Engineer: The target is a dATP/dGTP diphosphohydrolase N-terminal domain-containing protein from a marine sediment metagenome: MTKIENLFDKAMSGKGHRPVTNQEKIIEEILAEREYQDHKWGGPEHDDTHSNHDWGVYIIKHLGKAFAKPLEFRTQMIKVAALAVAAAEWHDRGQRK

The starting design is a 94-residue minibinder: SEEEEEKRQAADLSVVIDLYIAIFKSAMKEMKPTPKMEPYIKEARELIAEYRKLKKDGKDTAKRLIKLSNALQKALTKIRKIKHGEDPDDDDDR

Co-folded model of the target and the binder:
């Protein structure tokens, strides 16, 4: 058994057995919401119709829902985060305006 | 206390409405209104005036601000949808 094989076995073993953190669970929920939104509204083709103001209105809409319905706070924050990711992707595609 | 929670909620909702006002004012400077948009632009202005009167009179309860916030959001969204040739009555989240 070579030293390299032992290091590889140790790396694979350690990675496969640790618990998923709460932050990791939340990030996965944000990604699932991103996928849901793209499926429902369309991906870049739809998003590229937005201006900076449009992204602002939709993010604030979900923030407002979170304040209006405290039991929905967590769910609405996941939606806000997903919208922020989509807005950043929109910006990176050069769709300013 | 319940009274403190309602005041906190009203304060949080005032922040939301102030953000909508800032967006509305910025958007009006950057876009050319069309006749189809005008009823919703007028509605947004009237909702903002109502909000300011409620604050001035000390009547800005959480319940009233929730209704105002929802109505203002809907007016802004309809203006956006008209700008993009979409159905203004569609209640989409994005």
């Amino acid at each position: 058994m070579t030293k390299i094989e032992n290091l590889f076995d140790k790396a694979m073993s350690g990675k496969g057995h640790r618990p998923v953190t709460n932050q990791e669970k939340i990030i996965e929920e944000i990604l699932a919401e991103r996928e849901y939104q793209d499926h429902k509204w369309g991906g870049p083709e739809h998003d590229d119709t937005h201006s900076n103001h449009d992204w602002g209105v939709y993010i604030i809409k979900h923030l407002g829902k979170a304040f209006a319905k405290p039991l929905e706070f967590r769910t609405q924050m996941i939606k806000v985060a997903a919208l922020a990711v989509a807005a950043a992707e929109w910006h990176d595609r050069g769709q300013r305006k | 206390s319940e009274e403190e929670e309602e005041k906190r909620q009203a304060a949080d909702l005032s922040v939301v409405i102030d953000l909508y006002i800032a967006i509305f004012k910025s958007a009006m400077k950057e876009m050319k209104p069309t006749p189809k948009m005008e009823p919703y632009i007028k509605e947004a202005r009237e909702l903002i005036a109502e909000y300011r009167k409620l604050k001035k009179d000390g009547k800005d309860t959480a319940k009233r601000l929730i209704k105002l916030s929802n109505a203002l959001q809907k007016a802004l969204t309809k203006i956006r949808k008209i700008k993009h040739g979409e159905d203004p009555d569609d209640d989409d989240d994005r």

Where do they meet?

Analyst: Binder helix 1 lies along a largely nonpolar helical surface formed by target His53, Val57, Ile60 and Phe67. Binder helix 3 runs alongside, from target Ala68 to a polar patch around Thr49 and Asp54, and the binder's tail reaches target Trp41. All structures and outcomes here are computed predictions, not measurements, and real binding may differ.

Engineer: Each trial mutates the best design so far, the template. Could R94E weaken the interaction with the target?

Analyst: Unlikely; it is predicted to strengthen it. At the tail's tip, Arg94 forms salt bridges with target Asp38 and Asp47 but sits near the like charge of Arg34. Glu94 instead pairs with target Lys61, hydrogen bonds to His62 and rests against Trp41 and Tyr58. Binder Asp93 gives up its bridge to Lys61, while Asp92 gains one to target Lys40. Escaping repulsion and finding new partners probably both help. R94E enters the template.

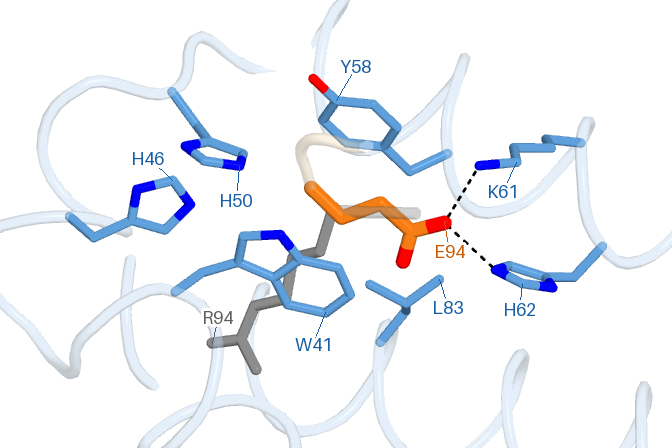
R94E, with the old side chain gray, the new one orange, and target residues including Trp41, Lys61 and His62 blue. Each close-up shows one of several predicted models, with close polar atoms joined by dashes; only those that persist from model to model count as bonds in the text.

Engineer: Summarise the binding consequence of I66E.

Analyst: Reduced binding is predicted. Both side chains touch target Ala68 from helix 3, so the contacts alone don't explain it. Plausibly, alanine's methyl group offers a carboxylate nothing in return for the water it sheds.

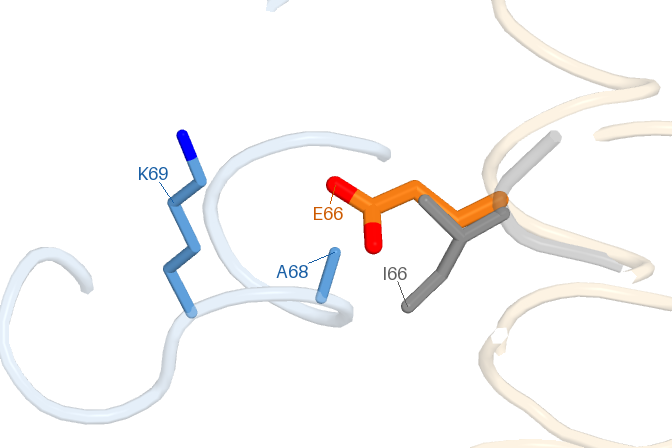
I66E beside target Ala68 and Lys69.

Engineer: Does Y20R/I23V retain, exceed or fall short of the template's binding?

Analyst: It is expected to fall short. In helix 1, Tyr20 covers target Val57 and Ile60 and hydrogen bonds to the Lys61 backbone; arginine keeps only Ile60. Ile23 fits against target His53, Gly56, Val57 and Ile60, whereas the shorter valine just grazes the last two. Thinner nonpolar packing may be responsible, though neither mutation is isolated.

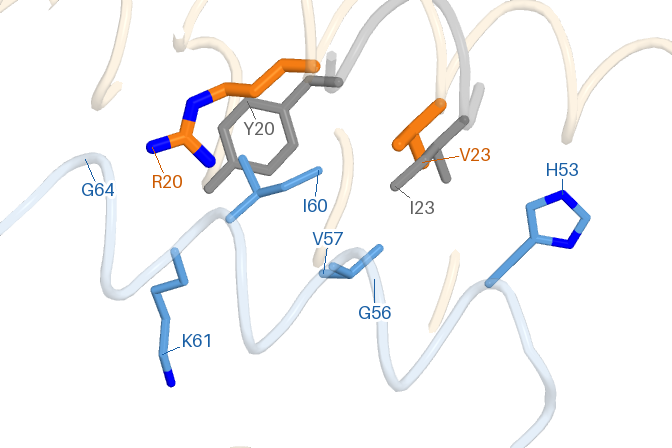
Y20R/I23V with target His53, Val57, Ile60 and Lys61.

Engineer: Is D12L/I23S an upgrade over the template?

Analyst: No, it's a large predicted downgrade. Binder Asp12 normally leans on target Phe67, but this variant cannot be placed reliably, so its contacts are unknown. A small, polar serine at 23 may leave the surface around target Val57 poorly covered, although D12L could contribute.

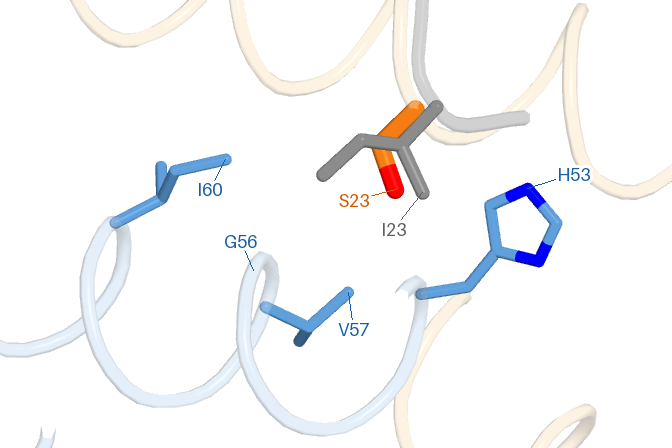
I23S with target His53, Gly56, Val57 and Ile60.

Engineer: Could L19M/E94Y weaken the interaction?

Analyst: Yes, the prediction is that it does. In helix 1, Met19 meets target Ile60 just as leucine does. Tyr94 finds a broad surface including target Gln37, Trp41 and Trp55, but forfeits glutamate's bonds to Lys61 and His62. Aromatic packing may not repay the lost charge pairing, though the methionine's share is unknown.

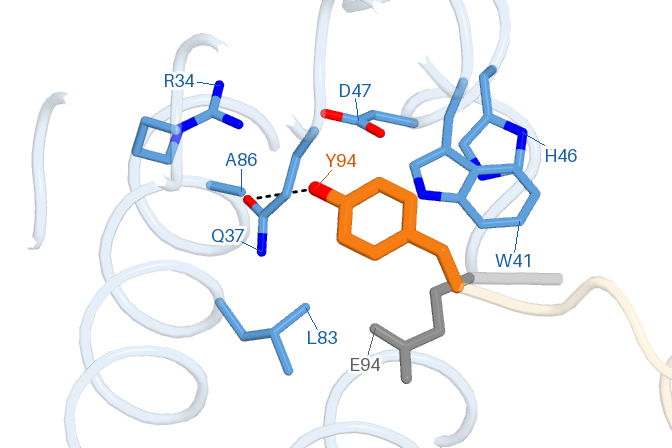
E94Y among target Gln37, Trp41, His46 and Asp47.

Engineer: What is the binding consequence of L19I/I23F?

Analyst: Sharply reduced binding is expected. No dependable arrangement emerges, so there are no new contacts to inspect. Both original side chains converge on target Ile60, where a bulky ring and a differently branched neighbour may simply not fit.

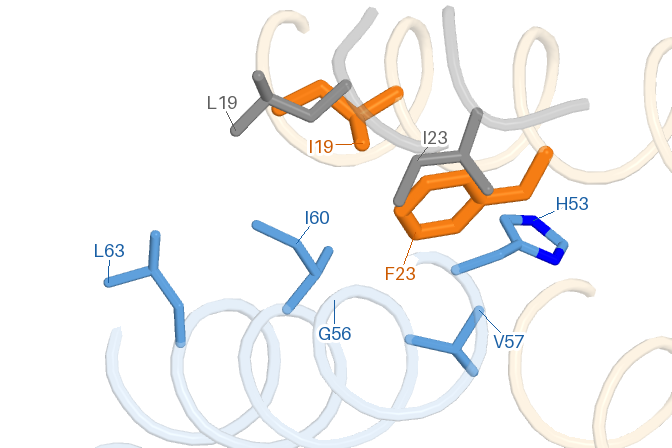
L19I/I23F with target His53, Val57, Ile60 and Leu63.

Engineer: Determine whether E94S retains, exceeds or falls short of the template's binding.

Analyst: It falls short in the prediction. Serine only brushes target Lys61 and Lys65, losing glutamate's salt bridge, hydrogen bonds and aromatic neighbours. Binder Asp92 also parts from target Lys40. This lone mutation suggests that glutamate's reach and charge help anchor the tail.

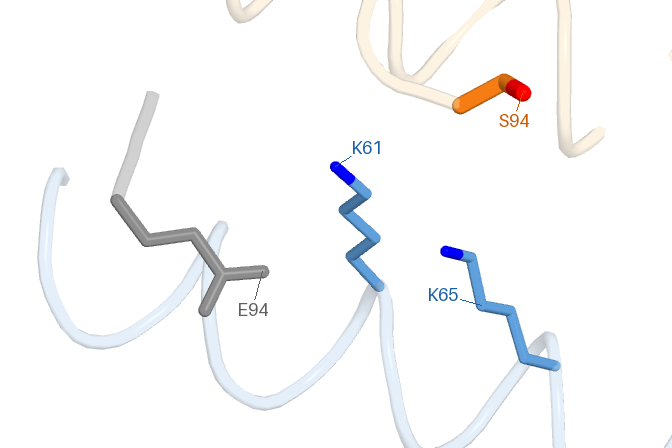
E94S near target Lys61 and Lys65, with the old binder laid onto the new pose.

Engineer: Is Q73D/D92L an upgrade for binding?

Analyst: No, it's a computed downgrade. In helix 3, Asp73 touches target Lys61 as glutamine does, without turning its charge into a salt bridge. In the tail, Leu92 loses aspartate's bridge to target Lys40 and finds no lasting partner. Binder Arg80 also loses its bridge to target Asp54, so weaker charge pairing is a plausible cause.

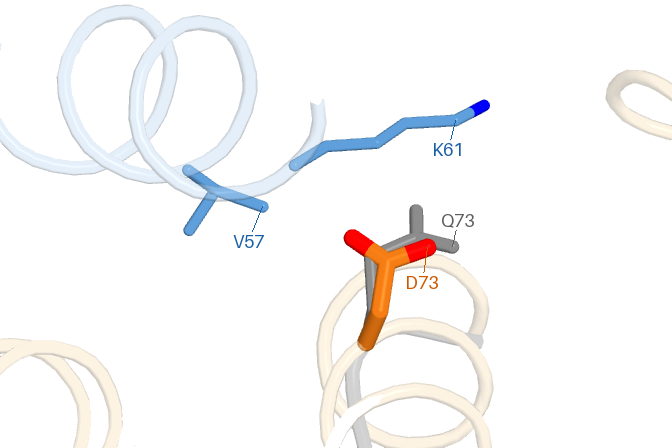
Q73D beside target Val57 and Lys61.

Engineer: Could E30S/D92V weaken the interaction?

Analyst: Yes, it is expected to. Position 30, in helix 1, hardly reaches target His53 with either side chain. Val92 skims target Trp41 instead of pairing with Lys40, and binder Glu94 loses its packing against target His62. Binder Asp93 regains its bridge to target Lys61, apparently without making up the difference.

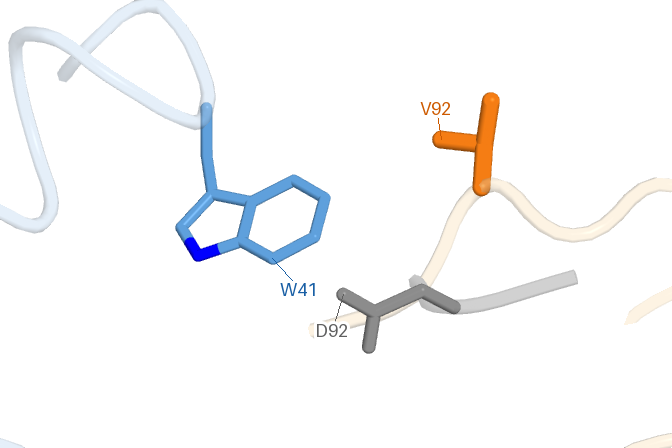
D92V near target Trp41, with the old binder laid onto the new pose.

Engineer: Summarise what S26H/E94D does to binding.

Analyst: Modelled binding is reduced. In helix 1, His26 still touches target His53 but lacks serine's hydrogen bond to it. Asp94 keeps the negative charge, yet is a carbon shorter and only grazes target Lys61 and His62. The binder shifts, and its Tyr20 loses the bond to the target backbone. Length may matter at 94, though S26H clouds that reading.

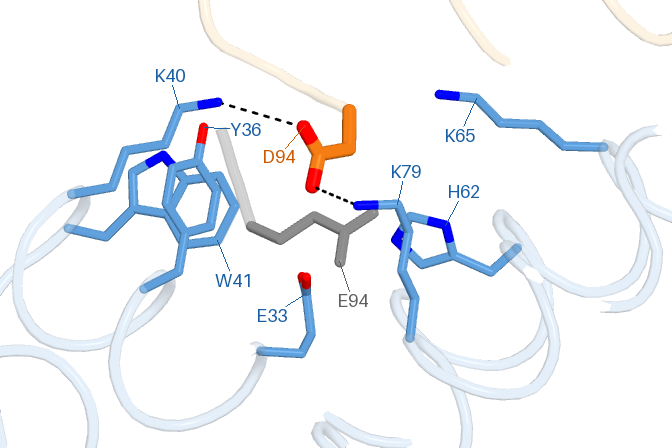
E94D near target Trp41, His62 and Lys79, with the old binder laid onto the new pose.

Engineer: Does L13I/L19F match, exceed or fall short of the template?

Analyst: Its predicted binding falls short. Along helix 1, position 13 still meets target Phe67 and position 19 still meets target Ile60. However, binder Ile23 loses touch with Ile60, perhaps because the larger ring one turn away disturbs their fit.

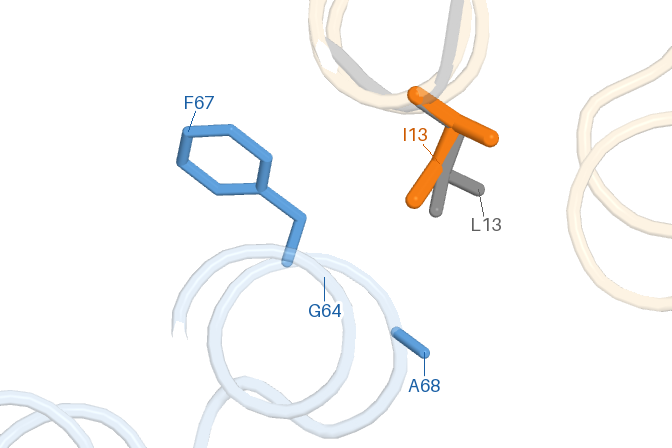
L13I with target Gly64, Phe67 and Ala68.

Engineer: Is E30T/R80N an upgrade?

Analyst: No, a large downgrade is predicted, with no trustworthy placement of the binder. In the template, Glu30 is peripheral, while Arg80 in helix 3 hydrogen bonds to target Thr49 and His50 and pairs with Asp54. Short, neutral asparagine is unlikely to replace that network, making R80N the likelier cause, though it isn't tested alone.

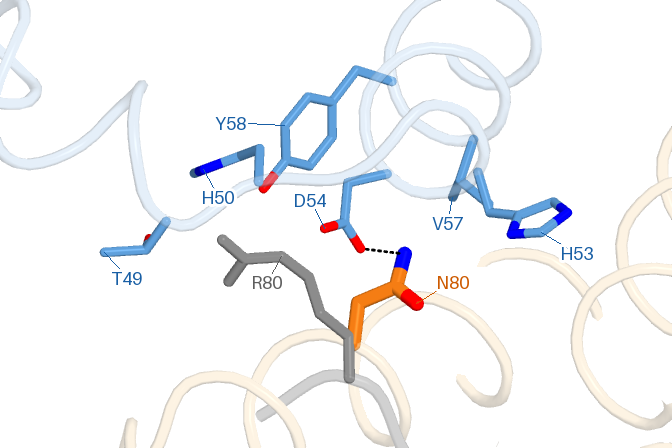
R80N with target Thr49, His50, Asp54 and Tyr58.

Engineer: Could I23V/Q73H weaken the interaction?

Analyst: Unlikely; the prediction has it strengthening. Val23 keeps only target His53 from isoleucine's partners, and His73 rests on target Lys61 as glutamine does. Binder Glu30 settles against His53, while Asp92 loses its bridge to target Lys40. These contacts don't readily explain the gain. I23V also appears in a losing pair, so valine may merely be tolerated. Both mutations join the template.

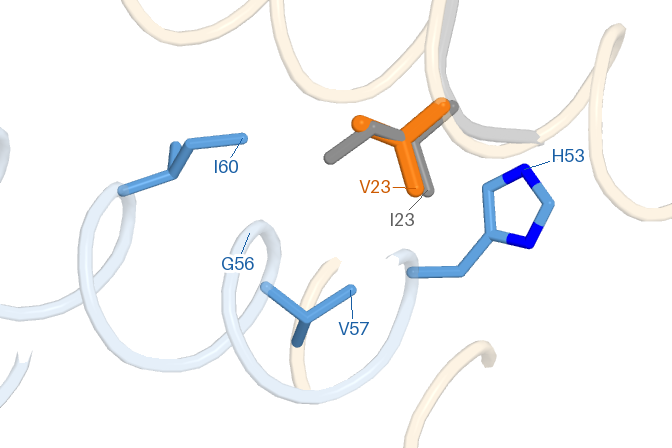
I23V with target His53, Gly56, Val57 and Ile60.

Engineer: Summarise the binding consequence of L13M/H84N.

Analyst: Greatly enhanced binding is predicted. Leu13 touches target Phe67, and the longer, flexible methionine extends to Ala68 as well. In helix 3, Asn84 largely gives up histidine's contact with target Thr49, while neighbouring binder Lys83 gains a hydrogen bond to target Ser51. Binder His73 and Arg80 also close onto target Tyr58. Both helices may sit better, but the credit can't be divided. Both mutations are carried forward.

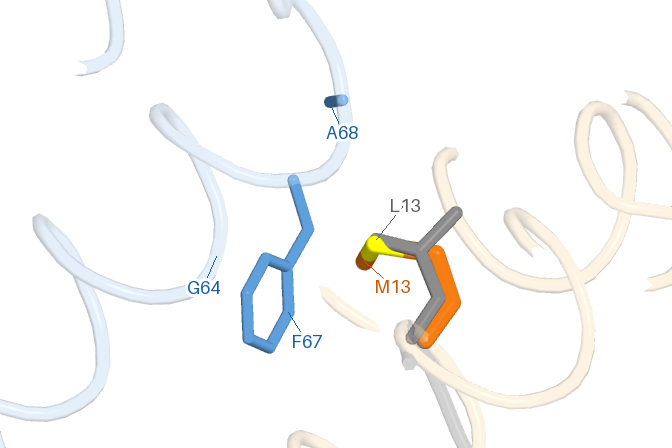
L13M with target Gly64, Phe67 and Ala68.

Engineer: Does Y20F/R80E retain, exceed or fall short of this template's binding?

Analyst: It is computed to fall far short. Phe20 still covers target Val57 and Ile60 but has no hydroxyl for the Lys61 backbone. Glu80 gains a hydrogen bond to target Tyr58, yet loses arginine's bonds to Thr49 and His50 and puts a negative charge beside Asp54. Turning attraction into repulsion probably hurts, and the missing hydroxyl may add to it.

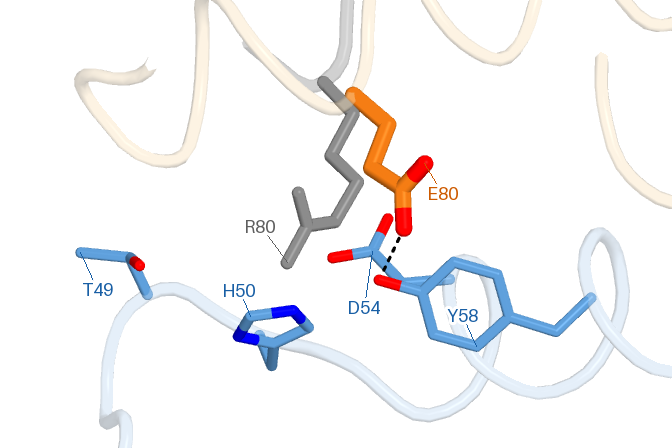
R80E with target Thr49, His50, Asp54 and Tyr58.

Engineer: Is K83S/E94Y an upgrade over the template?

Analyst: No, it's a large modelled downgrade. Binder Lys83 bonds to target Ser51 and pairs with Asp54, whereas serine holds on to nothing. Tyr94 again trades target Lys61 and His62 for packing around Trp41 and Trp55, and binder Arg80 loses its bonds to target Thr49 and His50. Disturbing both polar regions together may account for the size of the drop.

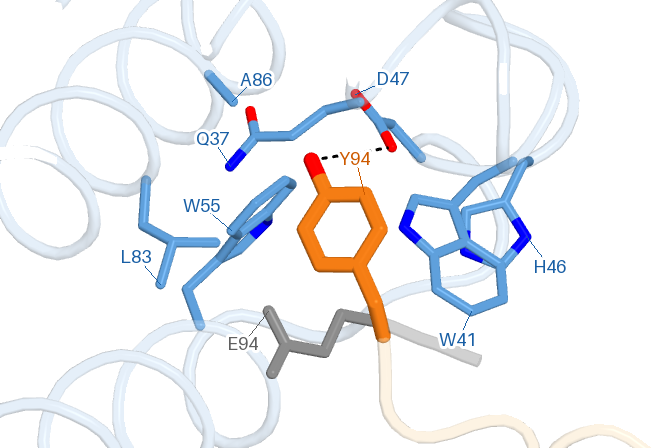
E94Y among target Trp41, His46, Asp47 and Trp55.

Engineer: Could I66K weaken the interaction?

Analyst: Yes, it is predicted to weaken it greatly. Lysine still touches target Ala68, but binder Gln9 loses its hydrogen bonds to the backbone of target Phe67 and Ala68, and binder Met13 comes off Phe67. Since either charge at 66 fares worse than isoleucine, a nonpolar side chain probably supports this end of the interface.

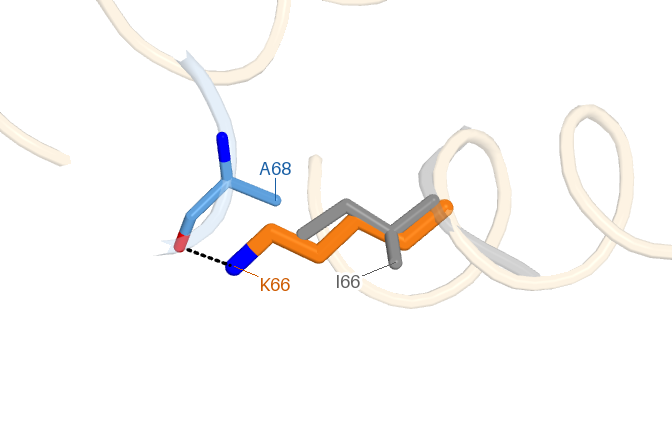
I66K beside target Ala68.

Engineer: Which design comes out best overall?

Analyst: The one carrying L13M/I23V/Q73H/H84N/R94E. It is predicted to bind far better than the start, with a confidently modelled interface. Its sequence is: SEEEEEKRQAADMSVVIDLYIAVFKSAMKEMKPTPKMEPYIKEARELIAEYRKLKKDGKDTAKRLIKLSNALHKALTKIRKIKNGEDPDDDDDE

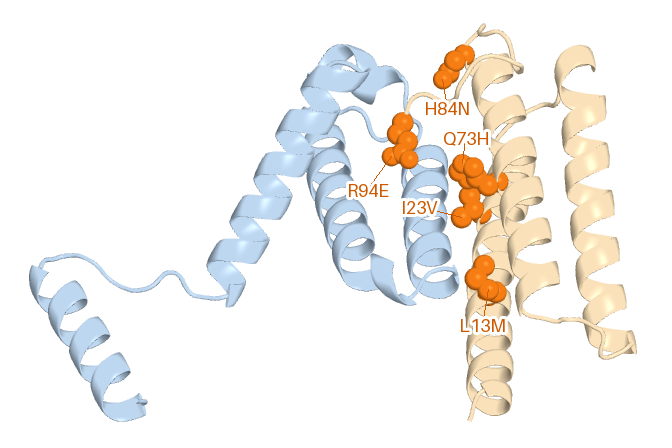
The whole final complex, with the target pale blue, the binder pale orange and the side chains that differ from the start as orange spheres.

Engineer: What does this target want from a binder?

Analyst: The predictions favor close nonpolar packing from target His53 to Ala68. Binder Met13, Val16 and Ile66 cover the Phe67 and Ala68 end, with Gln9 bonding to the backbone there. Binder Leu19 and Tyr20 cover target Ile60, and the tyrosine adds a backbone hydrogen bond. Position 23 seems to suit valine or isoleucine.

Around target Asp54, they favor long, positive side chains, binder Arg80 and Lys83, with His73 against target Tyr58 nearby. At the tail's tip they favor glutamate, which reaches target Lys61 and His62.

They argue most directly against charge at binder position 66 and serine or arginine at 94. Paired mutations, with less certainty, also warn against serine or phenylalanine at 23, losing the positive charge at 80 or 83, nonpolar residues at 92, and tyrosine or aspartate at 94.